The starting design was a 66-residue helical minibinder that sat with its first and third helices against an SMI1/KNR4 family protein from Kosakonia. All structures and binding outcomes described here were computed, and none was measured.

Target sequence: MNTSLLQTTLDAFKTTHHLTFPERYTRFLAAQRDATEITTPEGDAIYLYAHGDLLERNDTYAIQQVEPEYLLIGQDGDVGYFIHGKSGNETIYRQDLGALGALPMEPAAESIDQLLA

Starting design: SEFREVLRALFSDYIEFFKDRDPEQAELLRRIRDSLEVDSPEHMEILERVKRDYREEKRRERREQQ

Predicted complex (target, then binder):
């Protein structure tokens, strides 16, 4: 498991955006080998990024410029999945990427573990 | 300005999804992404259709894997 590369990513978000990761999500990232796709009961797919993709994905969608306390952790097409990087809160949020800043973040799961269940 | 850049990022992600699945759709999306008026009502309608096409294709692929 490559935890030193994970720590580099955690440090970069803390230094650059002043964001910290909740504990269960950090544990998920440490156990993850590659980006993970999970399937909802409706047959849709959520693509959960690996830690090495997080900075690029957040920069591409300018997440921190619009929702400075959140970070994008995955997507299903134009629907983004997020954690709140200021509170230690494990809740996973969702919102249309085209509606960020205009609509409130909506709870989608109590934790990354619940989202994966 | 941020909204238009988010739209261009969305179109780029859909271009990647469709380029090997529906190259004609990918080329249309590429032209829209690169246009000055990416957020025109016509282009927003196309984006809504693309969202539906994306979900249908993902569901079809899942059924084929079963």
């Amino acid at each position: 498991m490559n935890t030193s590369l994970l720590q580099t990513t955690l440090d970069a978000f803390k230094t650059t955006h002043h964001l910290t990761f909740p504990e269960r999500y950090t544990r998920f990232l440490a156990a993850q080998r590659d980006a993970t796709e999970i399937t909802t009961p409706e047959g849709d797919a959520i693509y959960l990024y690996a830690h090495g993709d997080l900075l690029e994905r957040n920069d591409t969608y300018a997440i921190q410029q619009v929702e400075p306390e959140y970070l994008l952790i995955g997507q299903d097409g134009d629907v983004g999945y997020f954690i709140h990087g200021k509170s230690g809160n494990e809740t996973i949020y969702r919102q249309d990427l085209g509606a960020l800043g205009a609509l409130p973040m909506e709870p989608a799961a109590e934790s990354i573990d619940q989202l994966l269940a | 300005s941020e909204f238009r850049e988010v739209l261009r990022a969305l179109f780029s992600d859909y271009i990647e999804f469709f380029k090997d699945r529906d190259p004609e759709q990918a080329e249309l999306l590429r032209r829209i992404r690169d246009s000055l008026e990416v957020d025109s009502p016509e282009h927003m309608e196309i984006l809504e259709r693309v969202k539906r096409d994306y979900r249908e294709e993902k569901r079809r692929e899942r059924r084929e894997q079963q």

On binder helix 1, Val6, Ala9 and Leu10 gathered around target Tyr61, with Leu10 also reaching target Asp78 and Leu97. Binder Asp13 paired with target Arg57, and binder Tyr14 lay against target Gly77. Helix 3 faced an acidic patch, where binder Lys51, Arg55, Lys58 and Arg59 formed salt bridges among target Glu37, Asp44, Asp76 and Asp78. Binder Tyr54 rested on target Asp76 and Gly77, and binder Arg62 on target Thr39. Each trial made one mutation in the parent sequence, meaning the best design up to that point.

In trial 1, Ala9Arg was predicted to harm binding. Alanine had fitted against target Tyr61, whereas the arginine variant could not be placed reliably, suggesting that the long, charged side chain was hard to accommodate there.

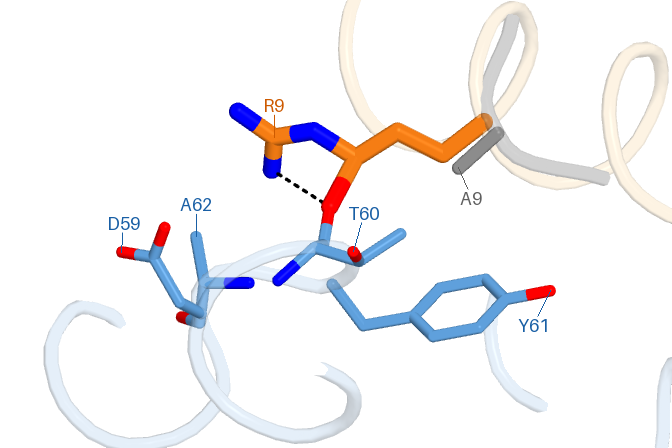
Ala9Arg near target Thr60 and Tyr61, with the old side chain gray, the new one orange and target residues blue. The close-ups each come from a single predicted structure, whose polar contacts are dashed; the discussion ignores those that don't recur across predictions.

The Glu5Arg variant in trial 2 showed improved predicted binding. Glutamate had made no lasting contact, but arginine formed a salt bridge with target Asp59, hydrogen-bonded to its backbone and leaned on target Ala62. Binder Ala9 also gained a backbone hydrogen bond to target Tyr61. A positive charge probably suited this acidic neighbour better, and the mutation entered the parent sequence.

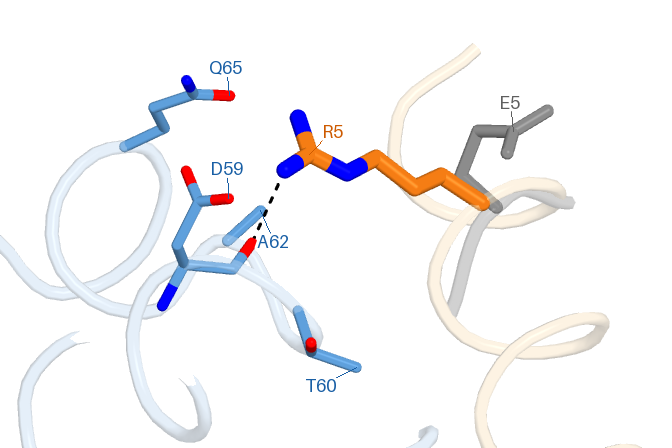
Glu5Arg beside target Asp59, Thr60, Ala62 and Gln65.

Trial 3 tried Asp13Ser, and modelled binding dropped. Aspartate had made a salt bridge with target Arg57 and hydrogen bonds to target Tyr61 and Gln75. The shorter, neutral serine held none of these, and the binder settled into a different position.

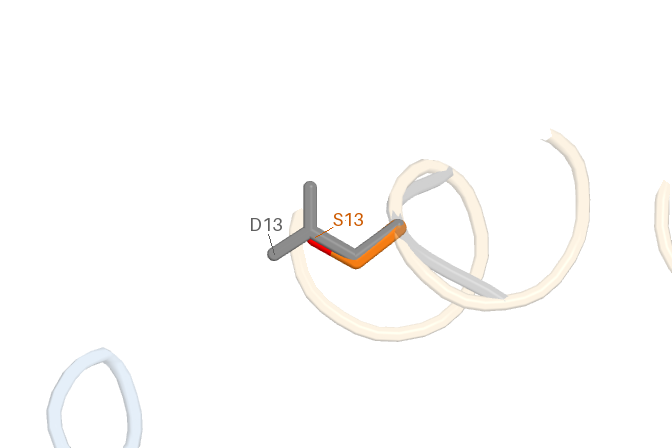
Asp13Ser, with the old binder overlaid on the new pose and no target residue near enough to draw.

Trial 4 evaluated Asp13Asn, giving a binder predicted to be far looser than the parent sequence. No dependable arrangement emerged. Asparagine keeps roughly the shape of aspartate without its charge, which points to the pairing with target Arg57 as important.

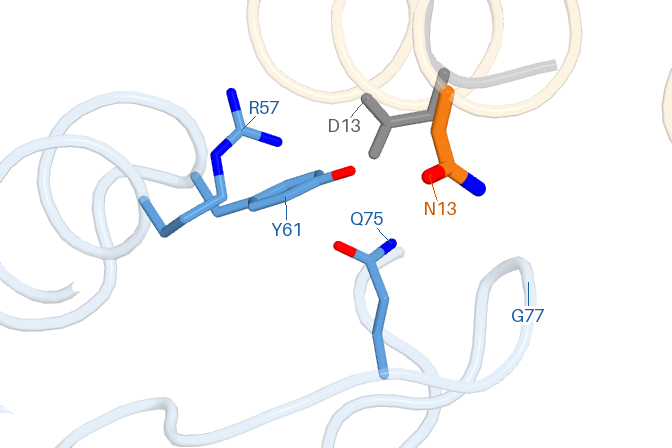
Asp13Asn among target Arg57, Tyr61, Gln75 and Gly77.

In trial 5, Tyr14Asn was very harmful to predicted binding. Tyrosine had covered target Gly77 and hydrogen-bonded to target Asp78, while the variant had no convincing fit. Glycine leaves the backbone exposed for a flat ring to lie on, and a small amide probably could not replace that cover.

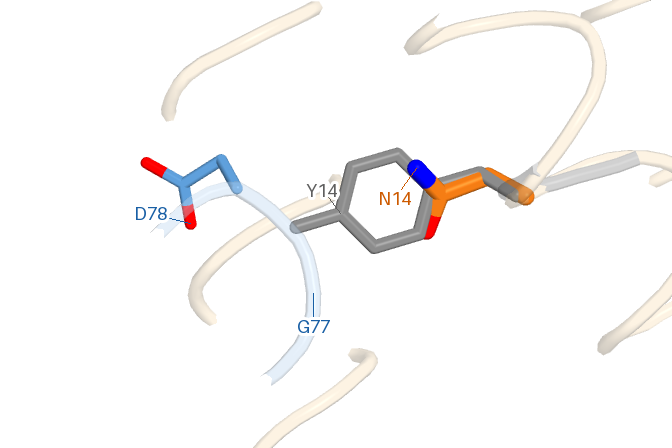
Tyr14Asn by target Gly77 and Asp78, with the variant overlaid on the earlier pose.

The Lys58Tyr variant in trial 6 showed greatly reduced computed binding. Lysine had formed a salt bridge with target Glu37, and with tyrosine the binder's placement became uncertain. Either the lost charge or the bulk of the ring could have been responsible.

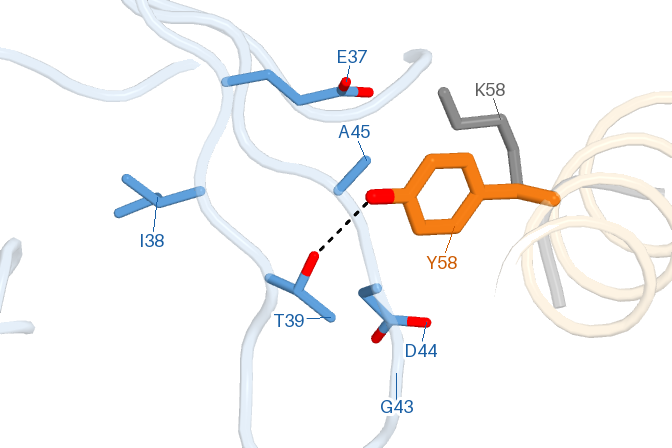
Lys58Tyr near target Glu37, Thr39, Gly43 and Ala45.

Trial 7 tried Tyr14Phe, and modelled binding rose sharply. Phenylalanine gave up the hydrogen bonds to target Asp78 but lay against both that residue and target Gly77. The ring therefore seemed to be the useful part, while the hydroxyl may have cost more to strip of water than its bonds repaid. Phe14 joined Arg5 in the parent sequence.

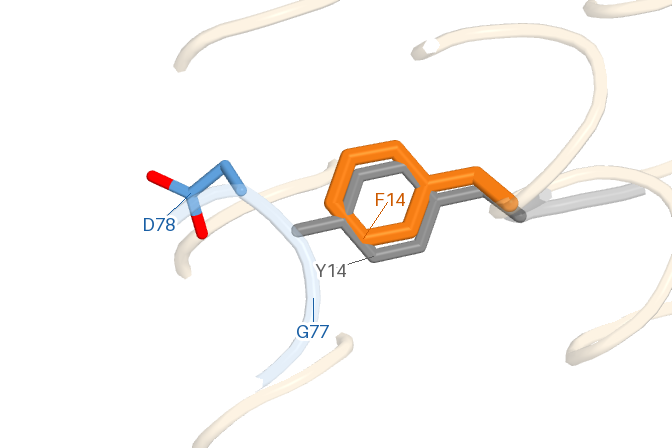
Tyr14Phe against target Gly77 and Asp78.

Trial 8 evaluated Arg62Lys, and the result was predicted to bind about as tightly as the parent sequence. Arginine had rested on target Thr39 and Gly43 and hydrogen-bonded to the latter's backbone. Lysine only grazed them, so those contacts probably contributed little. The parent sequence kept Arg62.

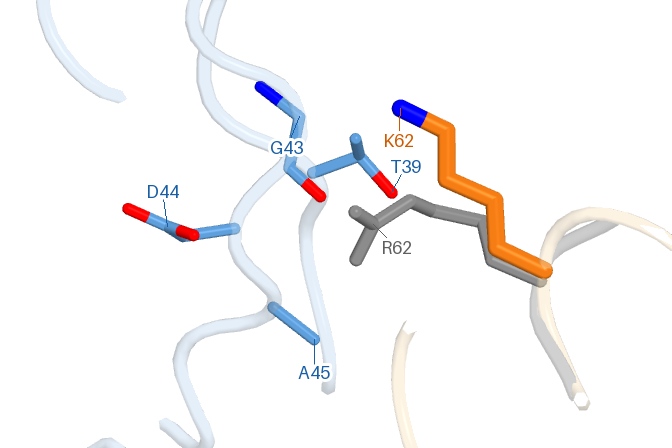
Arg62Lys beside target Thr39, Gly43, Asp44 and Ala45.

In trial 9, Lys51Val did severe harm to predicted binding. Lysine had lain against target Asp78, whereas valine met target Asp96 in a different binding arrangement. A short, branched side chain lacks both the reach and the charge that likely suited the original acidic site.

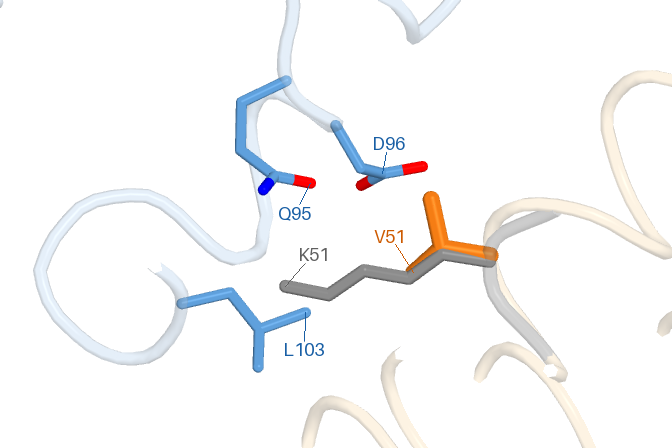
Lys51Val near target Gln95, Asp96 and Leu103, with the old binder overlaid on the new pose.

The Leu10Glu variant in trial 10 showed much weaker computed binding. Leucine had nestled among target Tyr61, Asp78 and Leu97, and the variant could not be positioned with confidence. Glutamate would presumably have buried a negative charge in a largely greasy spot, next to another acid.

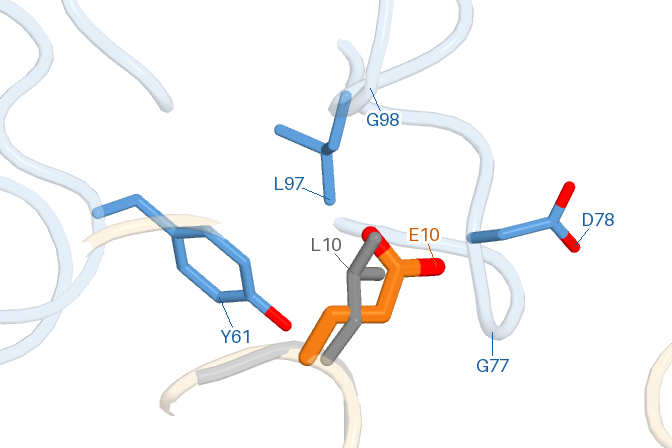
Leu10Glu among target Tyr61, Asp78 and Leu97, with the variant overlaid on the earlier pose.

Trial 11 tried Val6Leu, and modelled binding fell steeply. Leucine kept valine's contact with target Tyr61 and also reached target Leu97. However, binder Leu10 lost its packing against both, and binder Ala9 lost its backbone hydrogen bond to target Tyr61. The larger side chain apparently gained its contact at its neighbours' expense, a risk even with a conservative mutation.

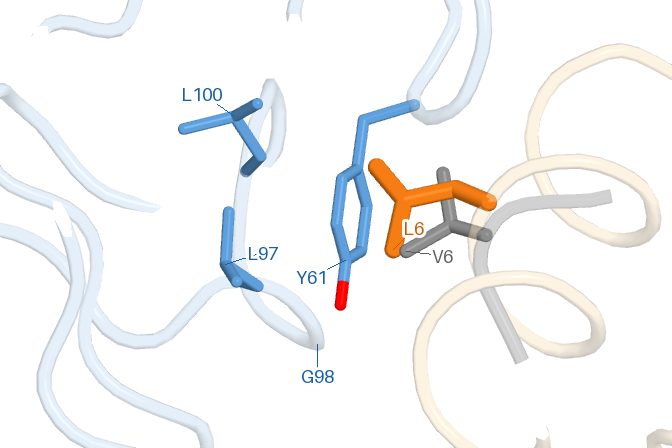
Val6Leu near target Tyr61, Leu97, Gly98 and Leu100.

Trial 12 evaluated Ala9Arg on the updated parent sequence, giving a far looser predicted binder. Alanine by then touched target Thr60 as well as Tyr61, with a backbone hydrogen bond to the latter. Arginine again left no trustworthy arrangement, so Arg5 and Phe14 had not made it tolerable.

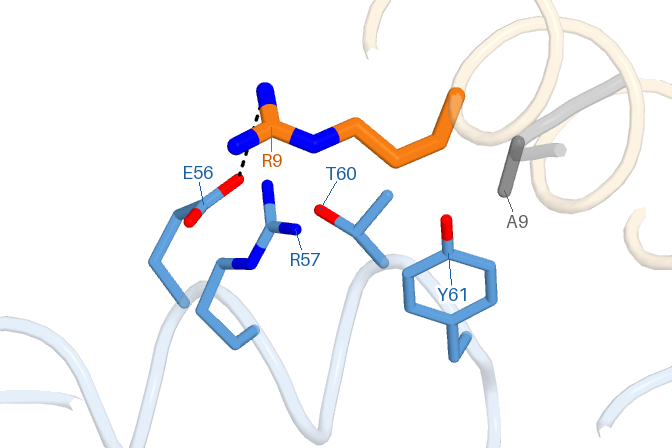
Ala9Arg beside target Glu56, Arg57, Thr60 and Tyr61.

In trial 13, Tyr54His was harmful to computed binding. Tyrosine had lain across target Asp76 and Gly77, hydrogen-bonding to the aspartate and to the glycine backbone. Histidine merely brushed target Val79 and Asp96 on a repositioned binder, perhaps because its smaller ring could not span the same distance.

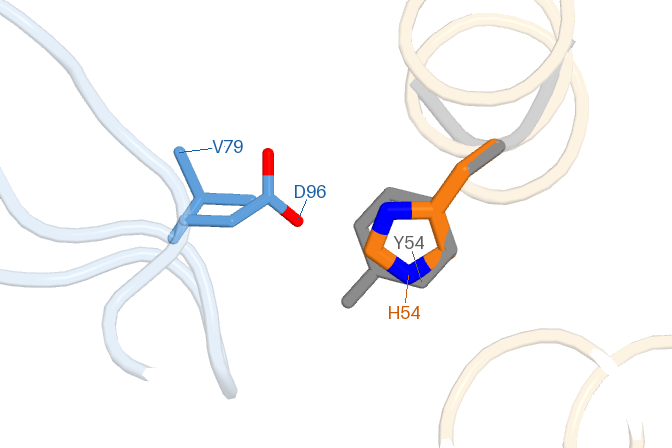
Tyr54His near target Val79 and Asp96, with the old binder overlaid on the new pose.

The Ala9Ser variant in trial 14 showed greatly reduced predicted binding. Alanine's close fit against target Thr60 and Tyr61 gave way to an uncertain placement. Serine adds only a hydroxyl, so the site seemed sensitive to even a little extra bulk or polarity, although serine's weaker preference for helices could also have mattered.

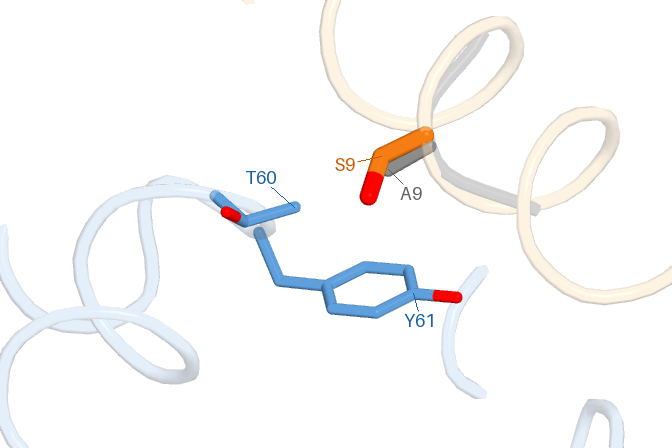
Ala9Ser by target Thr60 and Tyr61, with the variant overlaid on the earlier pose.

Trial 15 tried Phe14Ser, and modelled binding dropped heavily. Without the ring over target Gly77 and Asp78, no reliable complex emerged. Taken with the asparagine result, this suggested that the position needed a broad nonpolar face more than a hydrogen-bonding group.

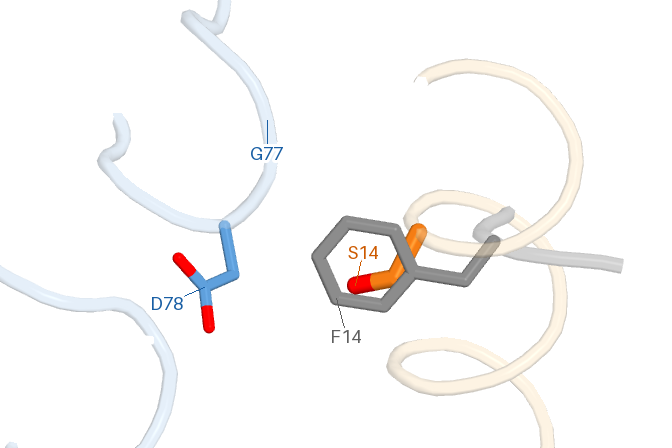
Phe14Ser beside target Gly77 and Asp78.

Trial 16 evaluated Ala9Tyr, and the resulting binder was expected to be much looser than the parent sequence. It had no well-defined seat on the target. An aromatic ring was probably too large for the space that alanine's methyl group had occupied against target Thr60 and Tyr61.

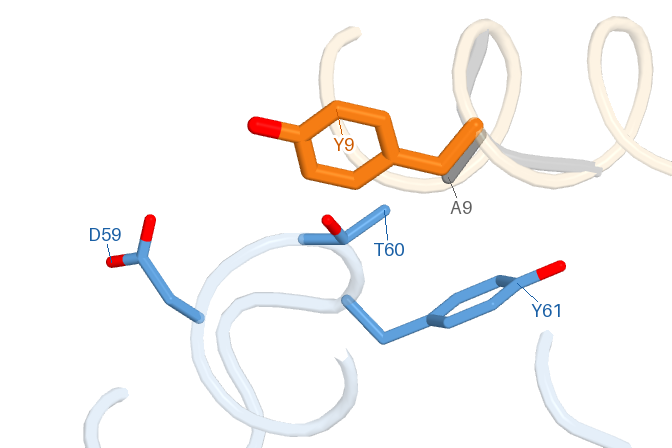
Ala9Tyr near target Asp59, Thr60 and Tyr61, with the variant overlaid on the earlier pose.

In trial 17, Asp13Met was highly damaging to predicted binding. Aspartate had linked target Arg57, Tyr61 and Gln75, and the variant's position was left in doubt. Methionine offers packing surface but, like serine and asparagine, lacks the negative charge that this polar cluster appeared to need.

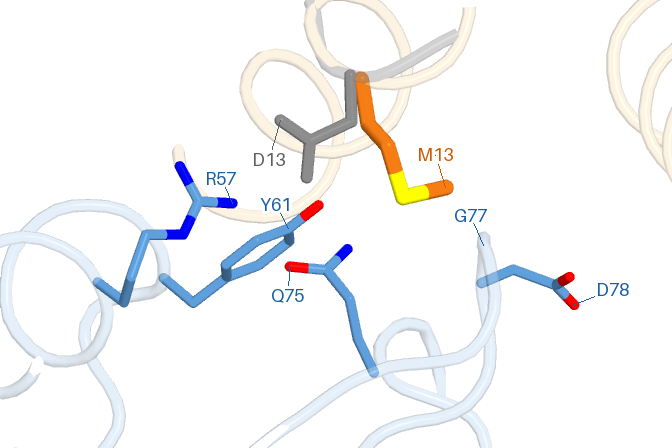
Asp13Met among target Arg57, Tyr61 and Gln75, with the variant overlaid on the earlier pose.

The Glu2Ile variant in trial 18 showed improved computed binding. Both glutamate and isoleucine only skimmed target Ala62, Gln65 and Val66, so the contacts did not explain the gain. Ile2 was carried into the parent sequence.

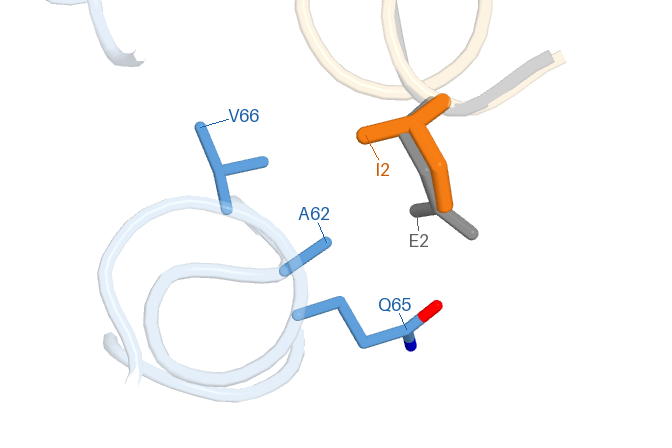
Glu2Ile near target Ala62, Gln65 and Val66.

Trial 19 tried Ala9Arg with Ile2 in place, and modelled binding fell sharply. Arginine kept contact with target Thr60 and Tyr61, adding a hydrogen bond to the threonine and a salt bridge to target Glu56, but it also pressed against the like-charged target Arg57. Meanwhile, binder Arg5 lost its packing against target Ala62, and binder Leu10 came away from target Tyr61 and Leu97. Repulsion and disturbed packing likely outweighed the new bonds, and Ala9 stayed.

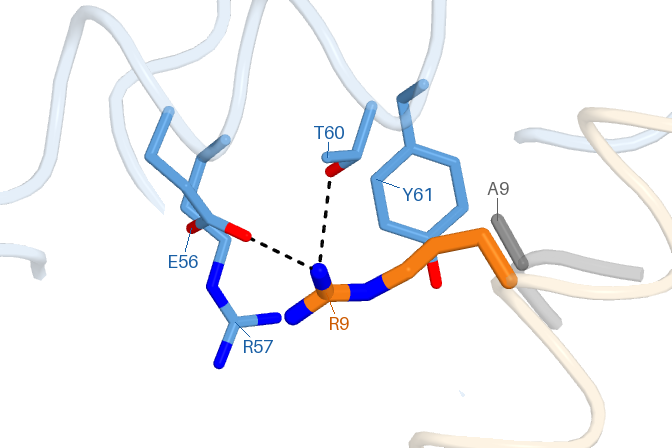
Ala9Arg among target Glu56, Arg57, Thr60 and Tyr61.

The best design overall carried Glu2Ile, Glu5Arg and Tyr14Phe. It ranked far above the starting design in predicted binding, and its interface was modelled with confidence.

Final design: SIFRRVLRALFSDFIEFFKDRDPEQAELLRRIRDSLEVDSPEHMEILERVKRDYREEKRRERREQQ

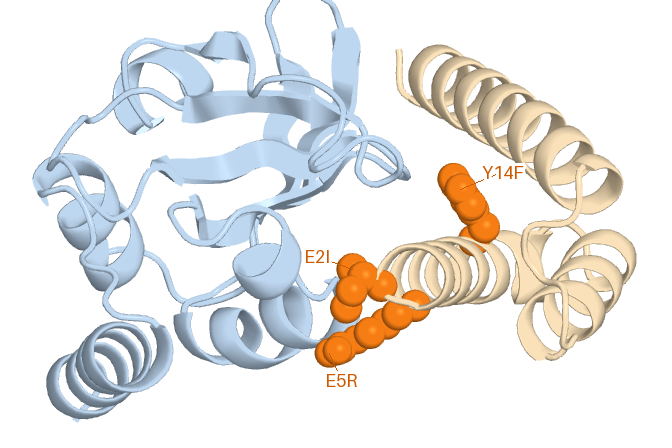
The whole final complex, with the target pale blue, the binder pale orange and the side chains that differ from the start as orange spheres.

For this target, the predictions favored a closely fitted helix 1 around target Tyr61, with valine at binder position 6, alanine at 9 and leucine at 10. Next to that core, they favored aspartate at 13 for target Arg57, Tyr61 and Gln75, and phenylalanine at 14 to cover target Gly77 and Asp78. At the edge, arginine at 5 suited target Asp59 and Ala62, keeping its backbone hydrogen bond and packing in the final model, though not its salt bridge. Isoleucine was preferred to glutamate at 2 for reasons that remained unclear.

On helix 3, the favored design met the acidic surface with binder Lys51 against target Asp78, binder Tyr54 across target Asp76 and Gly77, and binder Lys58 paired with target Glu37. Binder Arg55 bridged target Asp76 and Asp78 but was never varied, while position 62 accepted either arginine or lysine. The predictions argued against enlarging binder residue 6 or 9, putting an acid at 10, neutralizing 13, shrinking or removing the rings at 14 and 54, and trading the lysines at 51 and 58 for uncharged side chains.